The target is a flavodoxin from Actinomycetes. Its binding site is formed mainly by helices and loops, and combines hydrophobic side chains with several arginines and lysines.

Target sequence: MNTLVIYESMYGNTRLIAEAIARGLQHSGTVDVVPASHARECDIATYALLVVGGPTHVHGMSRLRTRDAAIVAASRPDSTVHLEAGASSAGLREWLSTLAPSPNGLAAAFDTRIDKSPFLTGRASKVIARKLRRVHLDIVAPPESFLVDAESNLKAHEVERAEQWGQSLAAKAAQLSTN

The starting design is a 65-residue minibinder: MVKQIGPNKYRIEYKGQRFLFTYDPEKKTAYMSNADEPDYASAANATPEEVEKLLKEKVEFLKSI

In silico complex, binder last:
């Protein structure tokens, strides 16, 4: 079973979670992990499972100040550092709007968000899952959140939990693909 | 800022962020939405007393960020 993991990240936390999910999925097949800025280069129809995740946006002021970390990373002469989707203008929301209907595909959605009530923060994974359903992908698990603290650090055990979630997605996708 | 704009409907605005809060007393469910996310969040089994608490908590959260 081959899987595609598409992510958008501003501070690196969602990338770390996407990579952990991929480690869980890799027990069951090949996994491609691709940022949203490169997602148009992928043909989702060639994958058995599509996993999509992004940060939960709480307000726009943080976007104006994320550039300091990205500027430092992008200024390195070797240019191996991935720029955040905001710098390339194409983001997860735009890419999702380009998807063609995929009635036999399987999908899952995740987000990162501050460790507070969803009533306070929202849940980007819920929006992502809705967009995936609109193109007729079957959602194999409830949308999942991975938590950060107020200082933008992943909470303890969230990376481990993401890896375990990836293993569970592989098991669920295998059950649905088998008659 | 919180402003009641109808029966069981409140507008929350802070630093350019605008949310609509709606309470359904028949379903005992509170709903939060904004322009980009009509289904932003909901809370089932909410009592009318909890409506004031939820509104205050949302304002305080928006102020903290």
């Amino acid at each position: 079973m081959n899987t595609l993991v598409i992510y958008e990240s501003m501070y690196g936390n969602t990338r770390l979670i996407a990579e952990a999910i991929a480690r869980g999925l890799q027990h069951s097949g090949t996994v491609d992990v691709v940022p949203a800025s490169h997602a148009r280069e992928c043909d989702i129809a060639t994958y058995a499972l599509l996993v999509v995740g992004g940060p939960t946006h709480v307000h726009g002021m943080s976007r104006l100040r994320t550039r300091d970390a990205a500027i430092v990373a992008a200024s390195r002469p070797d240019s191996t550092v991935h720029l955040e989707a905001g710098a390339s203008s194409a983001g997860l929301r735009e890419w999702l709007s380009t998807l063609a209907p995929s009635p036999n595909g399987l999908a899952a959605a995740f987000d990162t968000r501050i460790d507070k009530s969803p009533f306070l923060t929202g849940r980007a994974s819920k929006v992502i899952a809705r967009k995936l359903r609109r193109v007729h992908l079957d959602i194999v698990a409830p949308p999942e959140s991975f938590l950060v603290d107020a200082e933008s650090n992943l909470k303890a055990h969230e990376v481990e939990r993401a890896e375990q979630w990836g293993q569970s997605l592989a098991a669920k996708a295998a059950q649905l693909s088998t008659n | 800022m919180v402003k009641q704009i109808g029966p069981n409907k409140y507008r929350i605005e802070y630093k350019g962020q605008r949310f609509l809060f709606t309470y359904d007393p028949e379903k005992k469910t509170a709903y939060m939405s904004n322009a980009d996310e009509p289904d932003y969040a909901s809370a089932a089994n909410a009592t009318p007393e909890e409506v004031e608490k939820l509104l205050k908590e949302k304002v305080e959260f928006l102020k903290s960020i």

All structures and outcomes here are computed predictions, not experimental measurements. Each mutant is made from, and compared with, the best design so far, called the baseline.

Against the target, the Glu37Phe mutant is predicted to perform far worse than the baseline. In the starting design, Glu37 lies in a binder loop and rests against target Val127. Phenylalanine might seem a natural partner for valine, but the mutant cannot be placed reliably on the target. A flexible, acidic side chain may suit this basic neighbourhood better than an aromatic ring.

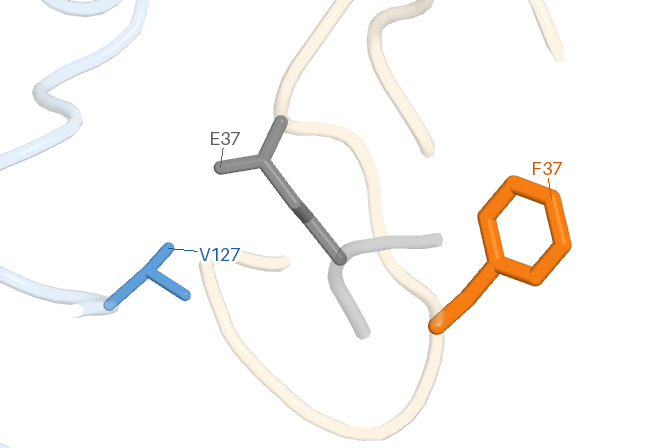
Glu37Phe overlaid on the baseline pose, with the old side chain gray, the new one orange and target Val127 blue. Throughout, dashed lines are the polar contacts of just the one model drawn; some don't hold up in repeat predictions, and the text doesn't count them.

Consider Tyr40Asp, which greatly improves predicted binding. The loop tyrosine lies against target Gly122 and hydrogen-bonds to the backbone of Thr121 and Gly122, whereas the aspartate meets target Val127 in a shifted pose. Binder Phe19 and Met32 now reach target His59, while binder Ala41 and Ala43 leave target Phe119 and binder Asp39 loses its backbone hydrogen bond to target Lys126. Both the repositioning and the added negative charge plausibly help. This mutant becomes the baseline.

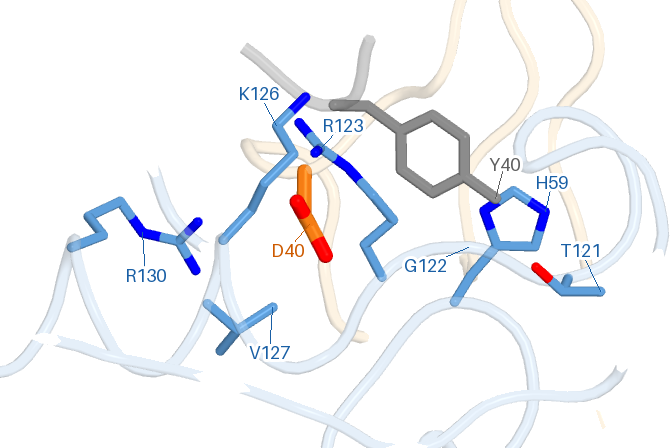
Tyr40Asp with target His59, Thr121, Gly122, Lys126, Val127 and Arg130.

The Asp36Gln mutant of the binder loses much of its predicted affinity. Asp36, in the same loop, forms a salt bridge with target Arg63, and with glutamine there the complex has no dependable arrangement. An amide can hydrogen-bond but carries no charge, which suggests that the ion pair is what matters.

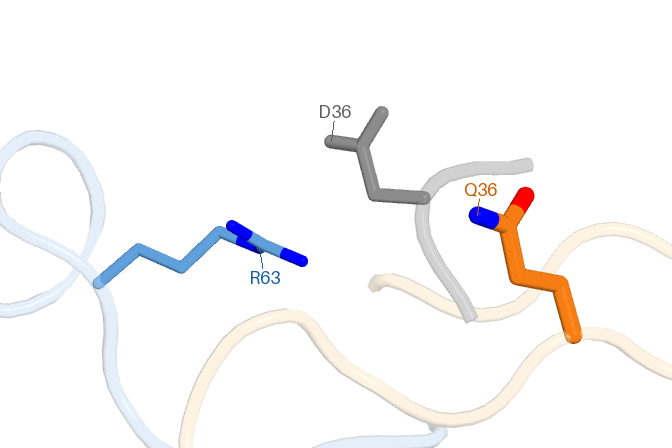
Asp36Gln overlaid on the baseline pose, beside target Arg63.

With Ala44Ser present, the binder's hold on the target is expected to stay about the same. Alanine and serine both contact target Phe119 from this strand position, and their similar size probably explains the tolerance. Target His59 loses its contact with binder Phe19 and its backbone hydrogen bond with binder Met32, at no evident cost. The baseline keeps alanine.

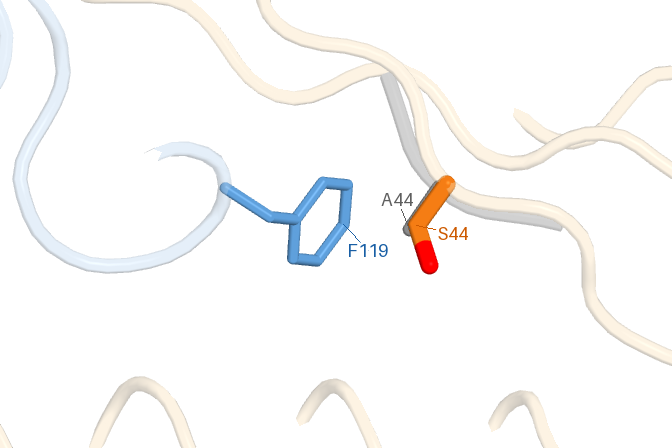
Ala44Ser next to target Phe119.

Against the target, the Leu62Phe mutant is computed to fare far worse than the baseline. Leu62, on the binder's helix, only grazes target Val58. Phenylalanine makes fuller contact with it, while binder Phe19 parts from target His59. That same loss is harmless in Ala44Ser, so the contacts do not explain so large a penalty.

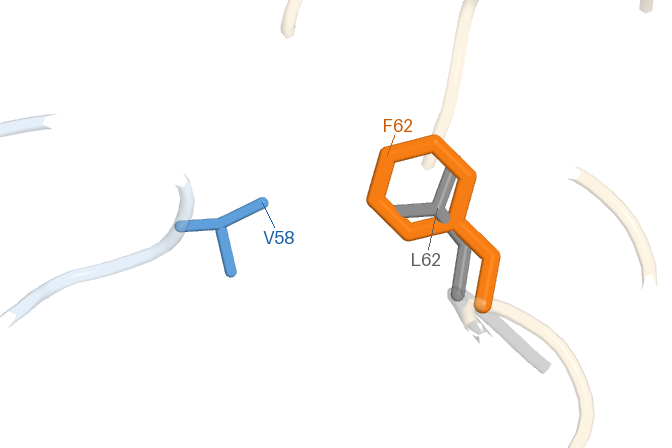
Leu62Phe next to target Val58.

Consider Met32Gln, which worsens modelled binding. From its strand, Met32 lies against target His59 and Phe119 and makes a backbone hydrogen bond to the histidine. Glutamine merely brushes His59, and the binder moves: its Ala30 leaves Phe119 and its Glu37 loses salt bridges to target Arg63 and Arg93, although its Asp36 gains one to Arg93. A polar amide is probably a poor substitute for methionine against these rings.

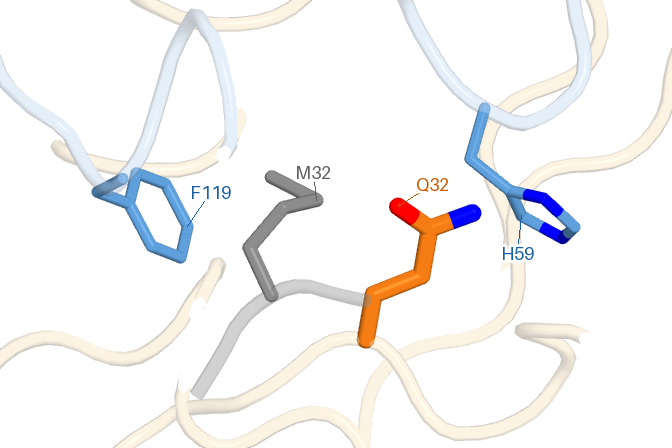
Met32Gln with target His59 and Phe119.

The Ala30Leu mutant is predicted to lose affinity. Both residues contact target Phe119 from the strand that also carries Met32. With leucine, however, binder Leu54 loses touch with Phe119, and the hydrogen bonds from binder Ser42 to target Pro118 and from binder Met32 to target His59 disappear. New contacts by binder Glu37 and Asp39 do not compensate. The larger side chain may crowd the space around Phe119.

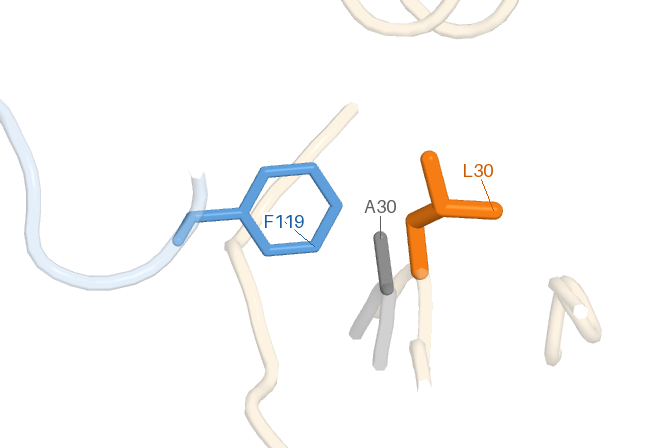
Ala30Leu beside target Phe119.

Provided Ala44Phe is present, the binder's hold on the target is expected to loosen. This strand position still touches target Phe119, so the contacts offer no direct explanation. Since serine is tolerated here, a reasonable inference is that there is room for a small side chain but not comfortably for a second ring.

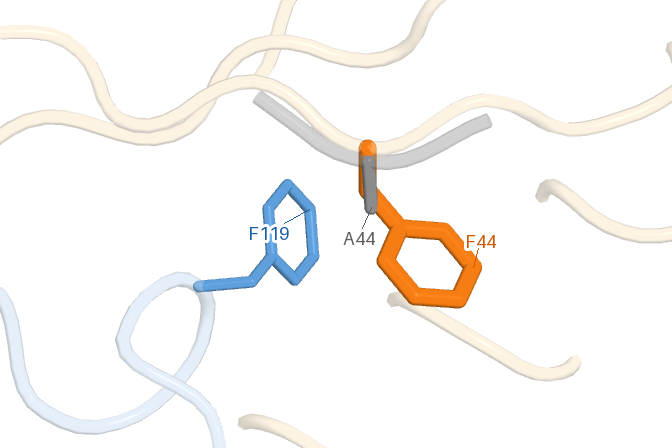
Ala44Phe beside target Phe119.

Against the target, the Gln17Glu mutant is predicted to perform better than the baseline. Gln17, on a binder strand, makes only glancing contact with target His57 and Thr66. Glutamate settles against target Val58 and forms a salt bridge with target Arg65. The two side chains are nearly the same shape, so charge is the likely source of the gain. The mutation joins Tyr40Asp in the baseline.

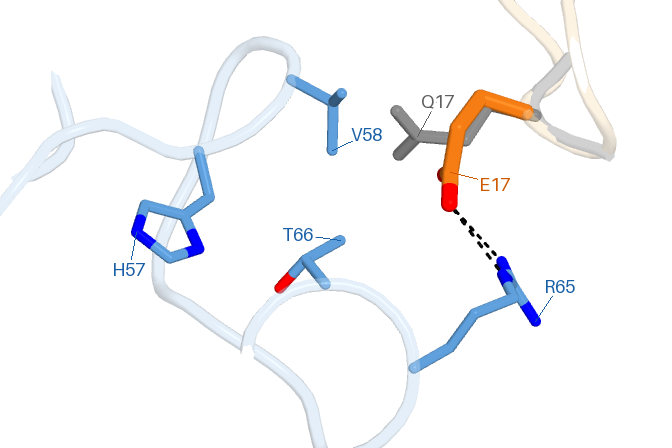
Gln17Glu with target His57, Val58, Arg65 and Thr66.

Consider Met32Val, which weakens computed binding. Valine keeps the contacts with target His59 and Phe119 and the backbone hydrogen bond. Binder Glu17 even gains a salt bridge to target Arg63, and binder Ser42 a contact with Phe119, so the contacts do not account for the decline. Together with Met32Gln, the result suggests that this position needs both the reach and the nonpolar character of methionine.

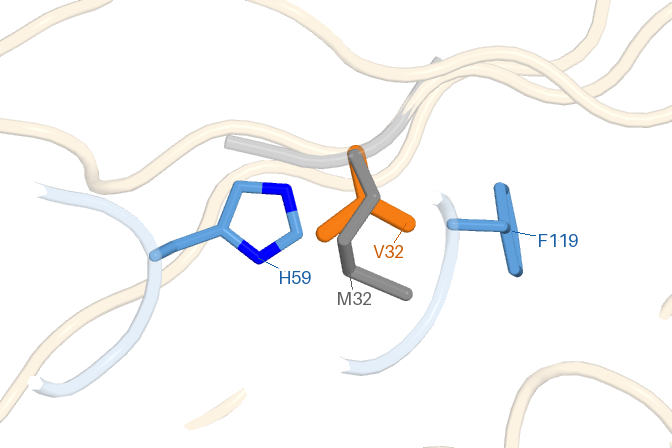
Met32Val with target His59 and Phe119.

The Glu37Pro mutant suffers a large loss of predicted affinity. In the current baseline, Glu37 forms salt bridges with target Arg63 and Arg93, and with proline no trustworthy bound structure emerges. Proline removes the charge and also restricts the loop backbone. Because phenylalanine fares badly here too, albeit in the starting design, loss of the carboxylate is the simplest shared explanation.

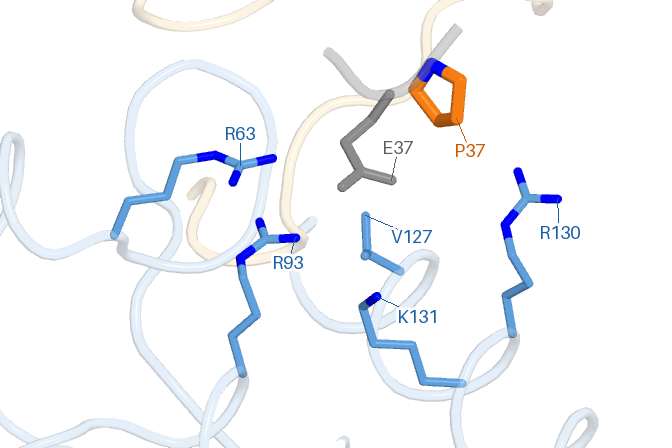
Glu37Pro overlaid on the baseline pose, among target Arg63, Arg93, Val127, Arg130 and Lys131.

With Leu54Lys present, the binder's modelled grip on the target is essentially unchanged. Leucine and lysine both contact target Phe119 from the helix. The methylene groups of lysine presumably stand in for leucine, leaving the charged tip free to face solvent. The mutation is not carried forward.

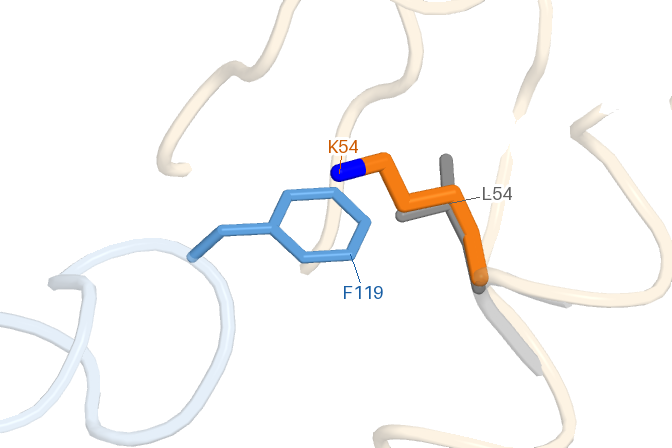
Leu54Lys near target Phe119.

Against the target, the Ala30Val mutant is predicted to do worse than the baseline. Valine preserves the contact with target Phe119, while binder Ser42 moves its hydrogen bond from the backbone of target Pro118 to that of Phe119 and comes to rest against that residue. As with leucine, extra bulk at position 30 appears to disturb the local fit.

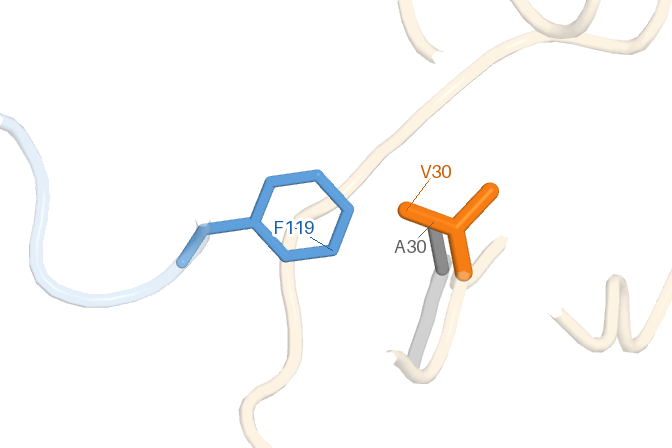
Ala30Val near target Phe119.

Consider Glu17Tyr, which sharply worsens predicted binding. Glu17 contacts target Val58 and pairs with target Arg65, whereas the tyrosine mutant has no well-defined position on the target. Loss of the charge probably contributes. Uncharged glutamine does support a bound pose, however, so the bulky ring may carry a penalty of its own.

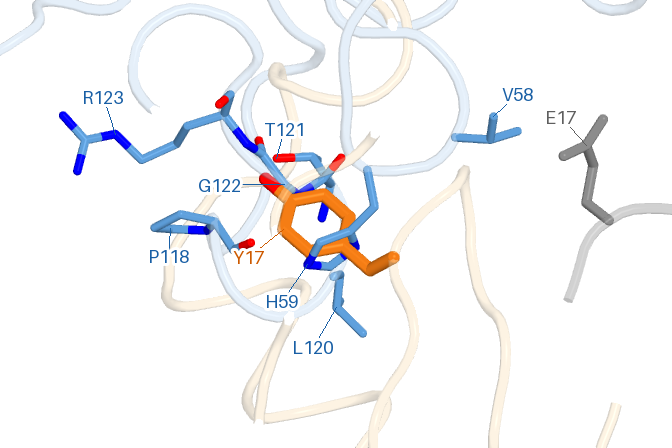
Glu17Tyr overlaid on the baseline pose, with target residues including Val58, His59, Pro118 and Leu120.

The Ser42Glu mutant of the binder gains predicted affinity. Ser42, on the same strand as Ala44, hydrogen-bonds to the backbone of target Pro118. Glutamate gives up that bond but extends along target His59, Pro118, Phe119 and Arg123, forming a salt bridge with the arginine. Its greater length and its charge probably both contribute, and the mutation is kept.

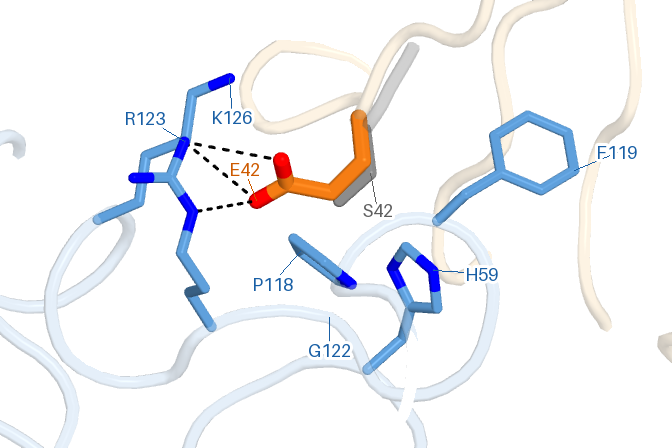
Ser42Glu with target His59, Pro118, Phe119, Gly122, Arg123 and Lys126.

The best design of the series combines Gln17Glu, Tyr40Asp and Ser42Glu. It is predicted to bind far better than the starting design, and its interface is modelled with confidence.

Final sequence: MVKQIGPNKYRIEYKGERFLFTYDPEKKTAYMSNADEPDDAEAANATPEEVEKLLKEKVEFLKSI

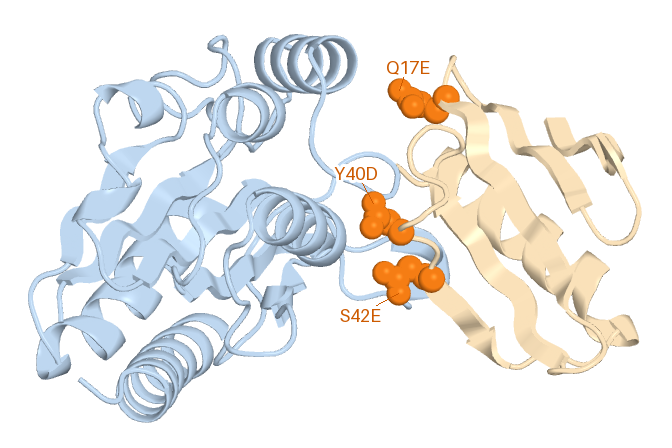
The whole final complex, with the target pale blue, the binder pale orange and the side chains from Gln17Glu, Tyr40Asp and Ser42Glu as orange spheres.

The predictions favor a binder that fits closely around target Phe119, here through Phe21, Ala30, Met32, Glu42, Ala44 and Leu54. Position 30 does best as alanine and position 32 as methionine, while position 44 accepts alanine or serine and position 54 leucine or lysine. Alongside this cluster, binder Phe19 covers target Val58 and His59, and binder Lys58 and Phe61 meet target Leu120, although no mutant tests these three positions.

Around that core, the predictions favor acidic side chains facing the target's arginines. In the final model, binder Glu17 pairs with target Arg65, Asp36 with Arg63, Glu37 with Arg63, Arg93 and Arg130, Asp40 with Arg130, and Glu42 with Arg123. The changes to avoid are removing the acid at binder position 17, 36 or 37, enlarging Ala30, placing phenylalanine at position 44 or 62, and replacing Met32 with a shorter or more polar residue.